The target is a cupin type-2 domain-containing protein from Bacteroidota, possibly just one domain of it: MSSNSFLRLKEDILEKELVPGFNARLIHTDEVTIGHVQAQKGSVLPEHQHPHQQVTNVISGKLSMTVDGKTKICEAGDAVVIPGNTPHSAEALTDCYLIDVFHPVREDYK

The starting binder is an antibody Fv, numbered sequentially along each chain: VH: QVQLVQSGAEVKKPGSSVKVSCKTSGGSFDDSRFNWVRQAPGQGPEWMGRVLPEYDIRNYAQKFQGRITITADKSTSTAYMELSSLTSEDTAIYYCARSHLSGSVETFYYWGQGTLVTVSS VL: QSVLTQPPSASGTPGQRVTISCSGSSSFSGGIGVNWYQHLPGTAPKLLMSSSNNRPSGVPARFSGSKSGTSASLAISGLRSEDEADYYCASFSNSAYALVFGGGTKLTVL

Predicted starting complex, target first:
Amino acid sequence: MSSNSFLRLKEDILEKELVPGFNARLIHTDEVTIGHVQAQKGSVLPEHQHPHQQVTNVISGKLSMTVDGKTKICEAGDAVVIPGNTPHSAEALTDCYLIDVFHPVREDYK
Amino acid sequence: QVQLVQSGAEVKKPGSSVKVSCKTSGGSFDDSRFNWVRQAPGQGPEWMGRVLPEYDIRNYAQKFQGRITITADKSTSTAYMELSSLTSEDTAIYYCARSHLSGSVETFYYWGQGTLVTVSS
Amino acid sequence: QSVLTQPPSASGTPGQRVTISCSGSSSFSGGIGVNWYQHLPGTAPKLLMSSSNNRPSGVPARFSGSKSGTSASLAISGLRSEDEADYYCASFSNSAYALVFGGGTKLTVL
């Protein structure tokens, strides 16, 4: 856990591969995890769930998101609210940049 | 109504190639994923790969990488799968499957009738 | 895990309830998400269930799905002779990073 208040993501935070084509730079506080995610065109984040609630913010690109069996193509400016223990999956239709917010902290990402 | 009609059965010699077609109607061709799945005798279905024509996305299962090519032709509303360097282990029924981009990436909503490919010497 | 295990056969009489299991699928966390397909040889496969328990429009309510841990189940209540078919589960495998299918269950209606 970094004690530095000022972060330069590319210089200070190592990239973690979540699955092939989905790579994240993760910021952990005591309460939340924030993931800066780069998703490669054509990559799939398979269906999964976790107890953490999540908000996925699409910053750029087109991302097909499925939440609890319902699918929508999301683009820049869209956000997806995913309650805890809700099945979800994603597919990058283009290269995407996402900001994921989790509460509580994703200890499993540390 | 989405329909998928595949080309007829083929008999091939080892070492040759086969190209199976999947002509579709109904819905938007560009708003689709086309997946290819085969089923060999006595075996479960096996995913081979896919194409998303609108986004020019092609993904192939590692087992087939290097000898599979999946393409799409919007002008004829037809998806294709070509498999080269055939062996007897490639004898199977080959299926195309279609889903809309507003549906789950993991779910295959519509299927063709299948194409039997027999590889024998 | 790259293998989905189904019983090779199942049977029941008209009006009974039959359950077909699917186990060994992988997930990132929290369980198995599978699709179920019904297949009569010589015809096109048909989607029965998505995301374990979502029933597509047009599929009779007597078909239902459930999941627990790394296992999923398809249940058919009020069994009818037209239900005699092969049934396949399918899921994305993290280890293979590809969609995988179970070996199938041949359902016989006695």

The site spans strands and loops of the target. Heavy R33 and R50 form salt bridges with target E91, while heavy Y55 and I57 lie against target L93 and its neighbors. Heavy V105 meets target V44, light F92 covers target P46, and heavy E106 and light S51 hydrogen-bond to target E47. Nothing here is measured: every structure and every effect on binding comes from a model.

Each trial alters the template, meaning the best design so far. Does heavy Y55->N improve binding? No, predicted binding declines sharply. In CDR-H2, tyrosine rests against target K62, L93 and T94, but asparagine reaches only L93 among them. The backbone hydrogen bond to target K41 survives, while heavy R50 loses its bond to target G42. A small polar amide is probably a poor substitute for a broad ring here.

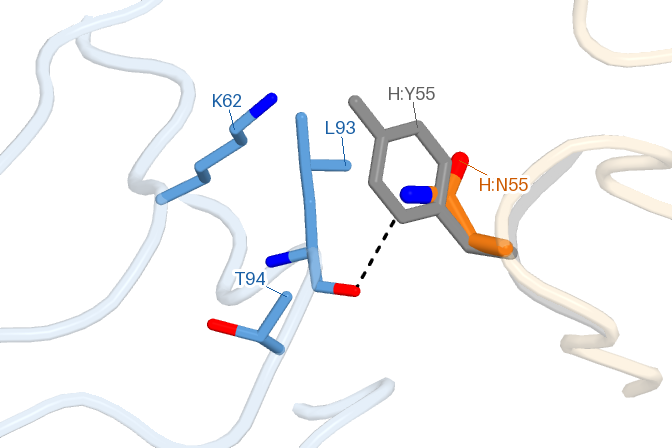
Heavy Y55->N beside target K62, L93 and T94, with the old side chain gray, the new one orange and target residues blue. Only one of the repeated predictions is pictured each time, with dashes for its possible hydrogen bonds; some don't hold up in repeat predictions, and the text doesn't count them.

Does heavy G103->V/light N94->A disrupt association with the target? No, association is predicted to strengthen, and both changes enter the template. Heavy 103, in CDR-H3, stays at the fringe near target T71. In CDR-L3, light N94 only grazes target P46, whereas alanine nestles against it and target V19, a nonpolar surface suited to a methyl group. Light K67 gains a salt bridge to target E47, although heavy S104 and E106 lose hydrogen bonds. Neither change can be credited alone.

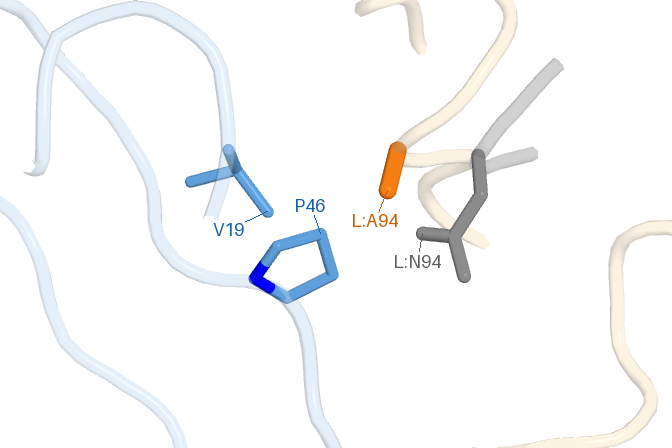
Light N94->A with target V19 and P46.

Could heavy V105->A give a tighter hold? Yes, the modelled hold is tighter, so alanine is carried forward. Both side chains touch target V44 and E91, but the smaller one may let CDR-H3 settle better. Heavy S104 now meets target T66 and regains its backbone bond to target T71. Heavy E106 trades an unfavorable approach to the like-charged target E47 for a hydrogen bond to its backbone.

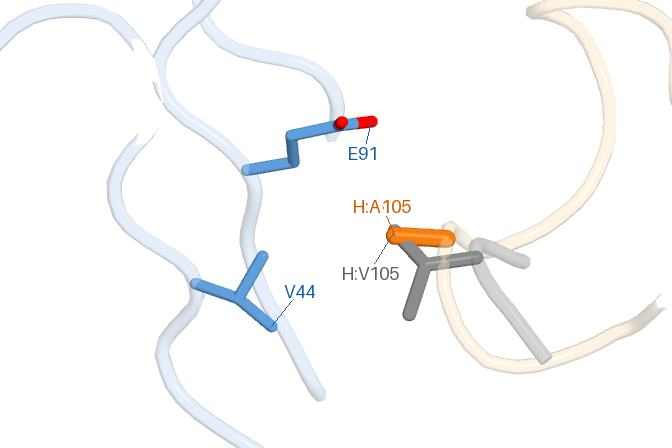
Heavy V105->A with target V44 and E91.

Is binding improved by heavy S104->A? No, it is predicted to be on a par, and serine stays. Alanine preserves the contact with target T66. The backbone bond to target T71 goes, as does the bond from heavy E106 to target E47, apparently at little cost.

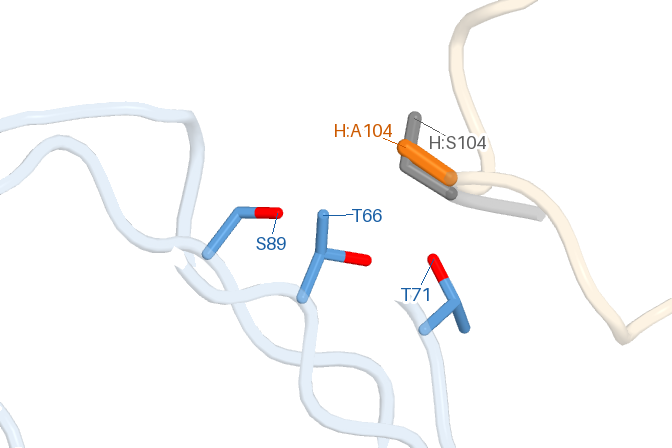
Heavy S104->A with target T66, T71 and S89.

Is association disrupted by heavy I57->A? Yes, it is expected to weaken. Isoleucine reaches from CDR-H2 across target K41, G42 and L93, while alanine touches only K41. Light F28 also loses its contacts with the target. The larger hydrophobic side chain probably fills space that a methyl group leaves empty.

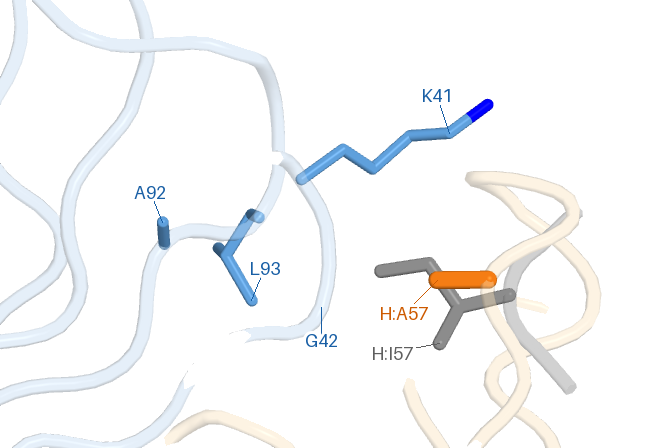
Heavy I57->A with target K41, G42, A92 and L93.

Might heavy E106->F tighten the hold? Yes, a tighter hold is predicted, and phenylalanine joins the template. This CDR-H3 position gives up its hydrogen bond to the backbone of target E47 and lays a ring against target V44. Covering a nonpolar residue while removing a negative charge near E47 plausibly explains the gain. Light F28 loses its contacts here too, so they seem dispensable.

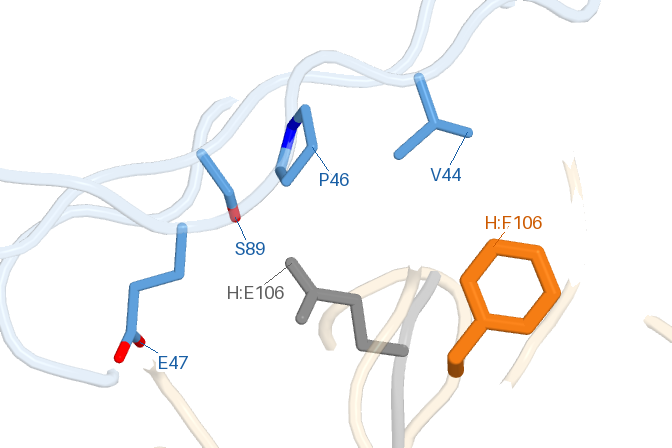
Heavy E106->F with target V44, P46, E47 and S89.

Does the heavy V103->T/light F92->N version bind better? No, computed binding declines. Heavy 103 still just brushes target T71. Light F92 spans target V44 and P46, but asparagine retains only P46. Heavy S104 loses its bond to target T71, and light K67 lets go of target E47 and Q49. Losing the ring over a hydrophobic patch is a likely cause, though the changes are not tested separately.

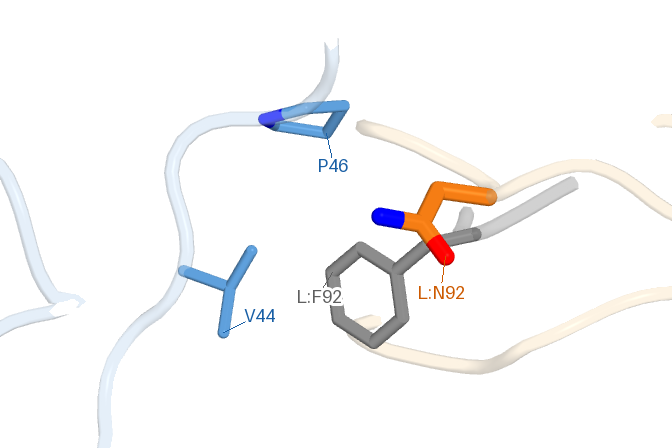
Light F92->N with target V44 and P46.

Does heavy Y55->F disturb association? No, predicted association is essentially unaffected, and tyrosine stays. Phenylalanine keeps the backbone bond to target K41 and the contact with L93, while losing target K62 and T94. Asparagine loses those same contacts and fares far worse, which suggests that the ring itself matters more than the hydroxyl or those outer contacts.

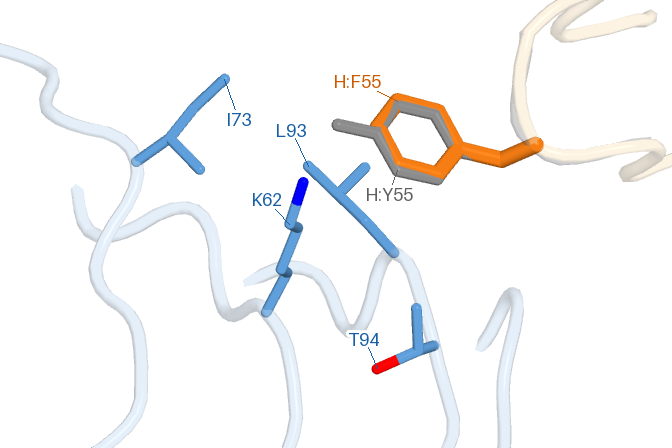
Heavy Y55->F with target K62, I73, L93 and T94.

Could heavy Y55->F/light N54->R produce a firmer grip? No, the modelled grip stays similar, and neither change is kept. Phenylalanine now touches target T94 as well as L93. In CDR-L2, light N54 only skims target G69, whereas arginine lies against it and forms a salt bridge and a hydrogen bond with target D68. Such pairing at the rim may be too exposed to water to add much.

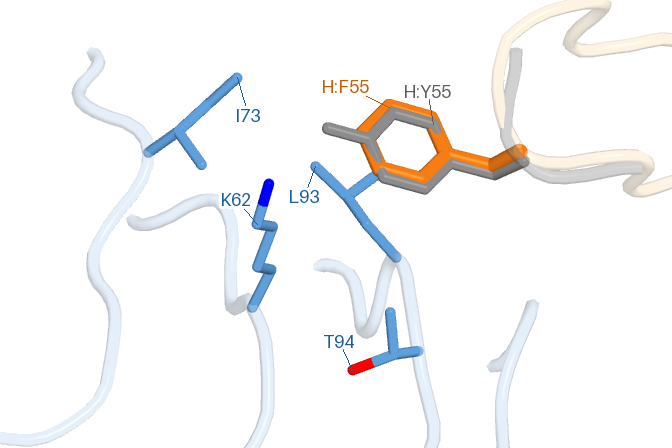
Heavy Y55->F with target K62, I73, L93 and T94.

Does heavy S104->A improve binding now that the template carries heavy F106? No, the prediction is again level, and serine remains. This time alanine keeps both the contact with target T66 and the backbone bond to T71. The hydroxyl appears to contribute little in either setting.

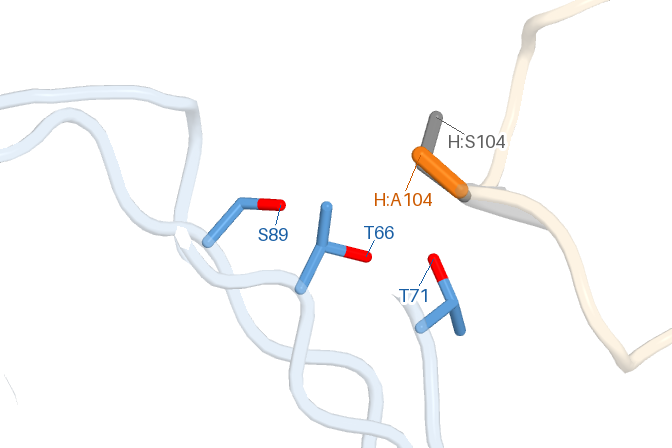
Heavy S104->A with target T66, T71 and S89.

Is association upset by light Y97->F? No, it is computed to be about the same, so tyrosine stays. This CDR-L3 residue exchanges a hydrogen bond to the backbone of target G42 for close contact with target S43 and V44. The loss and gain may simply balance.

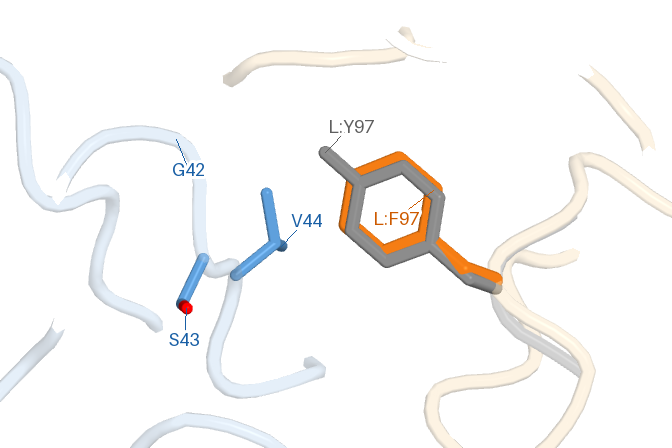
Light Y97->F with target G42, S43 and V44.

Would heavy L52->V hold the target more tightly? No, the expected hold is similar, and leucine is retained. Leucine in CDR-H2 only grazes target E91 and L93, and valine grazes just E91. Heavy D56 gains a backbone bond to target K41, with no clear benefit.

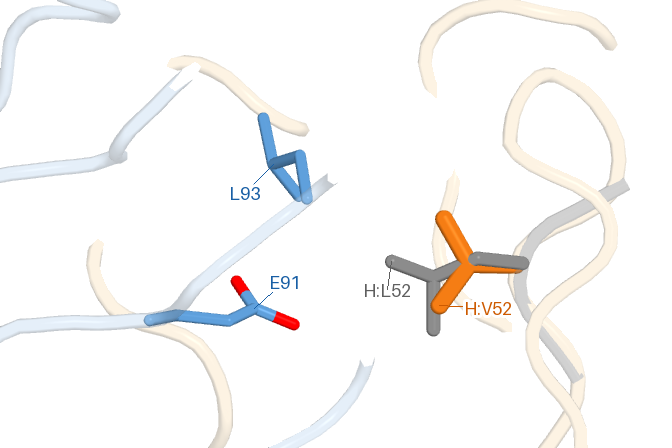
Heavy L52->V with target E91 and L93.

Is binding better with heavy R33->H/heavy Y55->L? No, predicted binding falls steeply. In CDR-H1, arginine's salt bridge to target E91 becomes a hydrogen bond from histidine, which is usually uncharged. Leucine keeps the backbone bond to target K41 and the contact with L93, but loses target K62 and T94. The missing charge, the missing ring or both could be responsible.

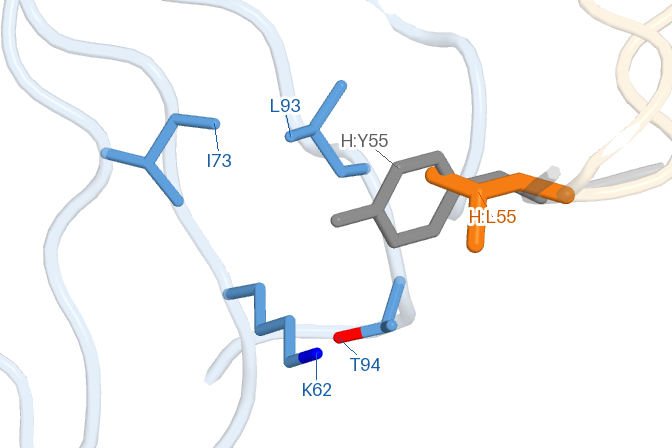
Heavy Y55->L with target K62, I73, L93 and T94.

Does light G33->S interfere with association? No, modelled association is little altered, and glycine stays. Where glycine in CDR-L1 hardly reaches target E47, serine contacts it and forms a hydrogen bond. However, light K67 loses its links to target E47 and Q49, so one interaction may merely replace another.

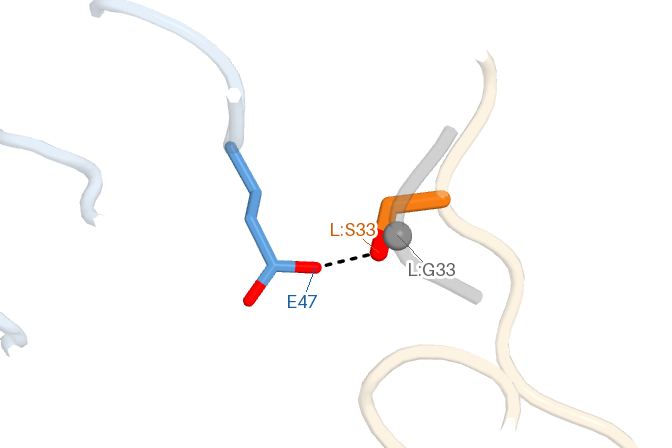
Light G33->S with target E47.

Could light G33->A tighten the hold instead? No, the predicted hold is again similar, and the template stands. The new methyl group rests against target E47, while light K67 keeps its salt bridge but loses its bond to target Q49. Small side chains seem tolerated here without offering an advantage.

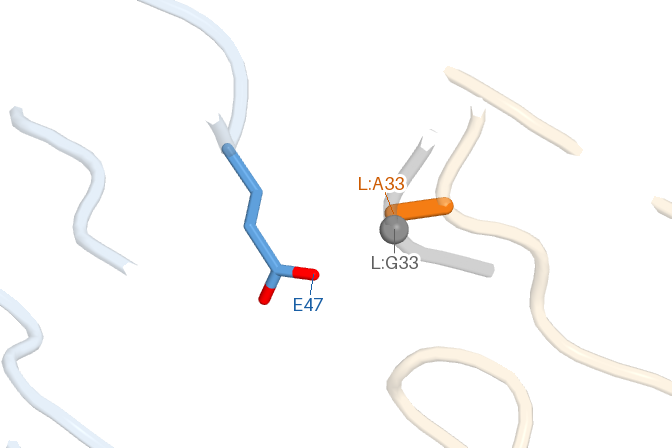
Light G33->A with target E47.

Does heavy L101->P improve binding? No, computed binding is comparable, so leucine stays. Leucine in CDR-H3 sits loosely near target S64, T71, I73 and L93. Proline fits more closely against I73 and L93, and its backbone bonds to S64. The added contacts do not explain why the outcome is level.

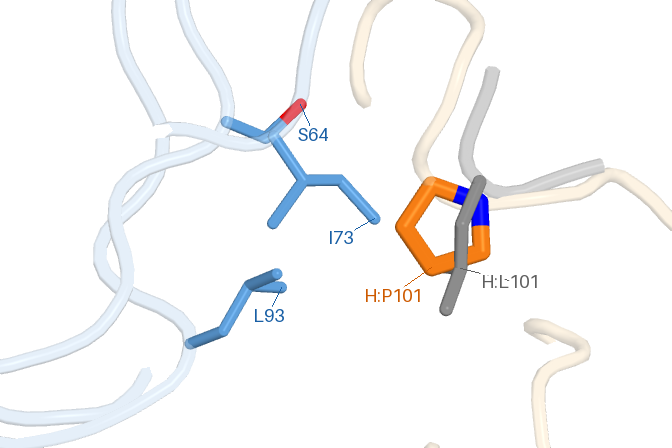
Heavy L101->P with target S64, I73 and L93.

Does heavy D56->Y/light G30->T disrupt association? No, association is expected to be unaffected, and neither change is adopted. Before and after, heavy 56 only skims target K41, and light 30 only skims target H48 and Q49. Both positions probably lie too far out for these side chains to matter.

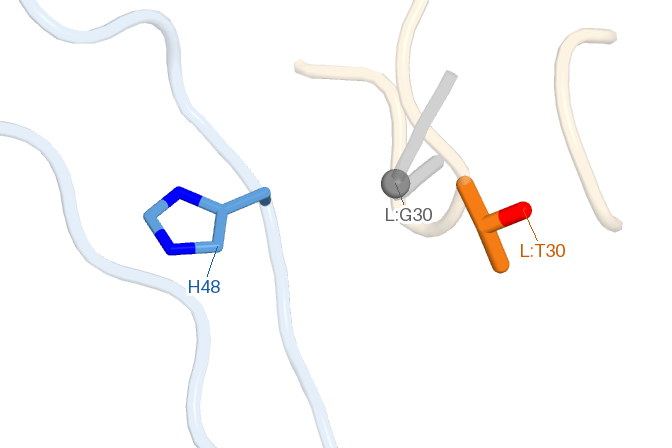
Light G30->T with target H48.

The best design overall carries heavy G103->V/V105->A/E106->F and light N94->A. It is predicted to bind far better than the start, with a confidently modelled interface: VH: QVQLVQSGAEVKKPGSSVKVSCKTSGGSFDDSRFNWVRQAPGQGPEWMGRVLPEYDIRNYAQKFQGRITITADKSTSTAYMELSSLTSEDTAIYYCARSHLSVSAFTFYYWGQGTLVTVSS VL: QSVLTQPPSASGTPGQRVTISCSGSSSFSGGIGVNWYQHLPGTAPKLLMSSSNNRPSGVPARFSGSKSGTSASLAISGLRSEDEADYYCASFSASAYALVFGGGTKLTVL

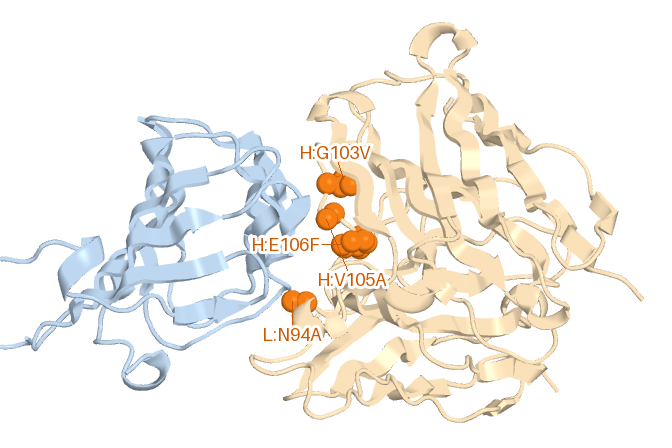
The whole final complex, with the target pale blue, the binder pale orange and side chains that differ from the start as orange spheres.

What, then, does this target want? The predictions favor nonpolar cover for target V19, V44 and P46, supplied by heavy F106 and light F92 and A94, with a small residue at heavy 105. Evidence for the light positions comes only from paired changes. Around target L93, they favor an aromatic ring at heavy 55 and a sizeable hydrophobic side chain at heavy 57. Positive partners face the target's glutamates in the preferred model: heavy R33 and R50 at E91, and light K67 at E47, though no trial changes any of these alone.

The predictions argue against asparagine at heavy 55, shrinking heavy 57 to alanine, and leaving an acidic residue at heavy 106. They also caution against the pairs of changes that remove the charge of heavy R33 or the ring of light F92. Extra contacts at the rim bring no clear predicted gain.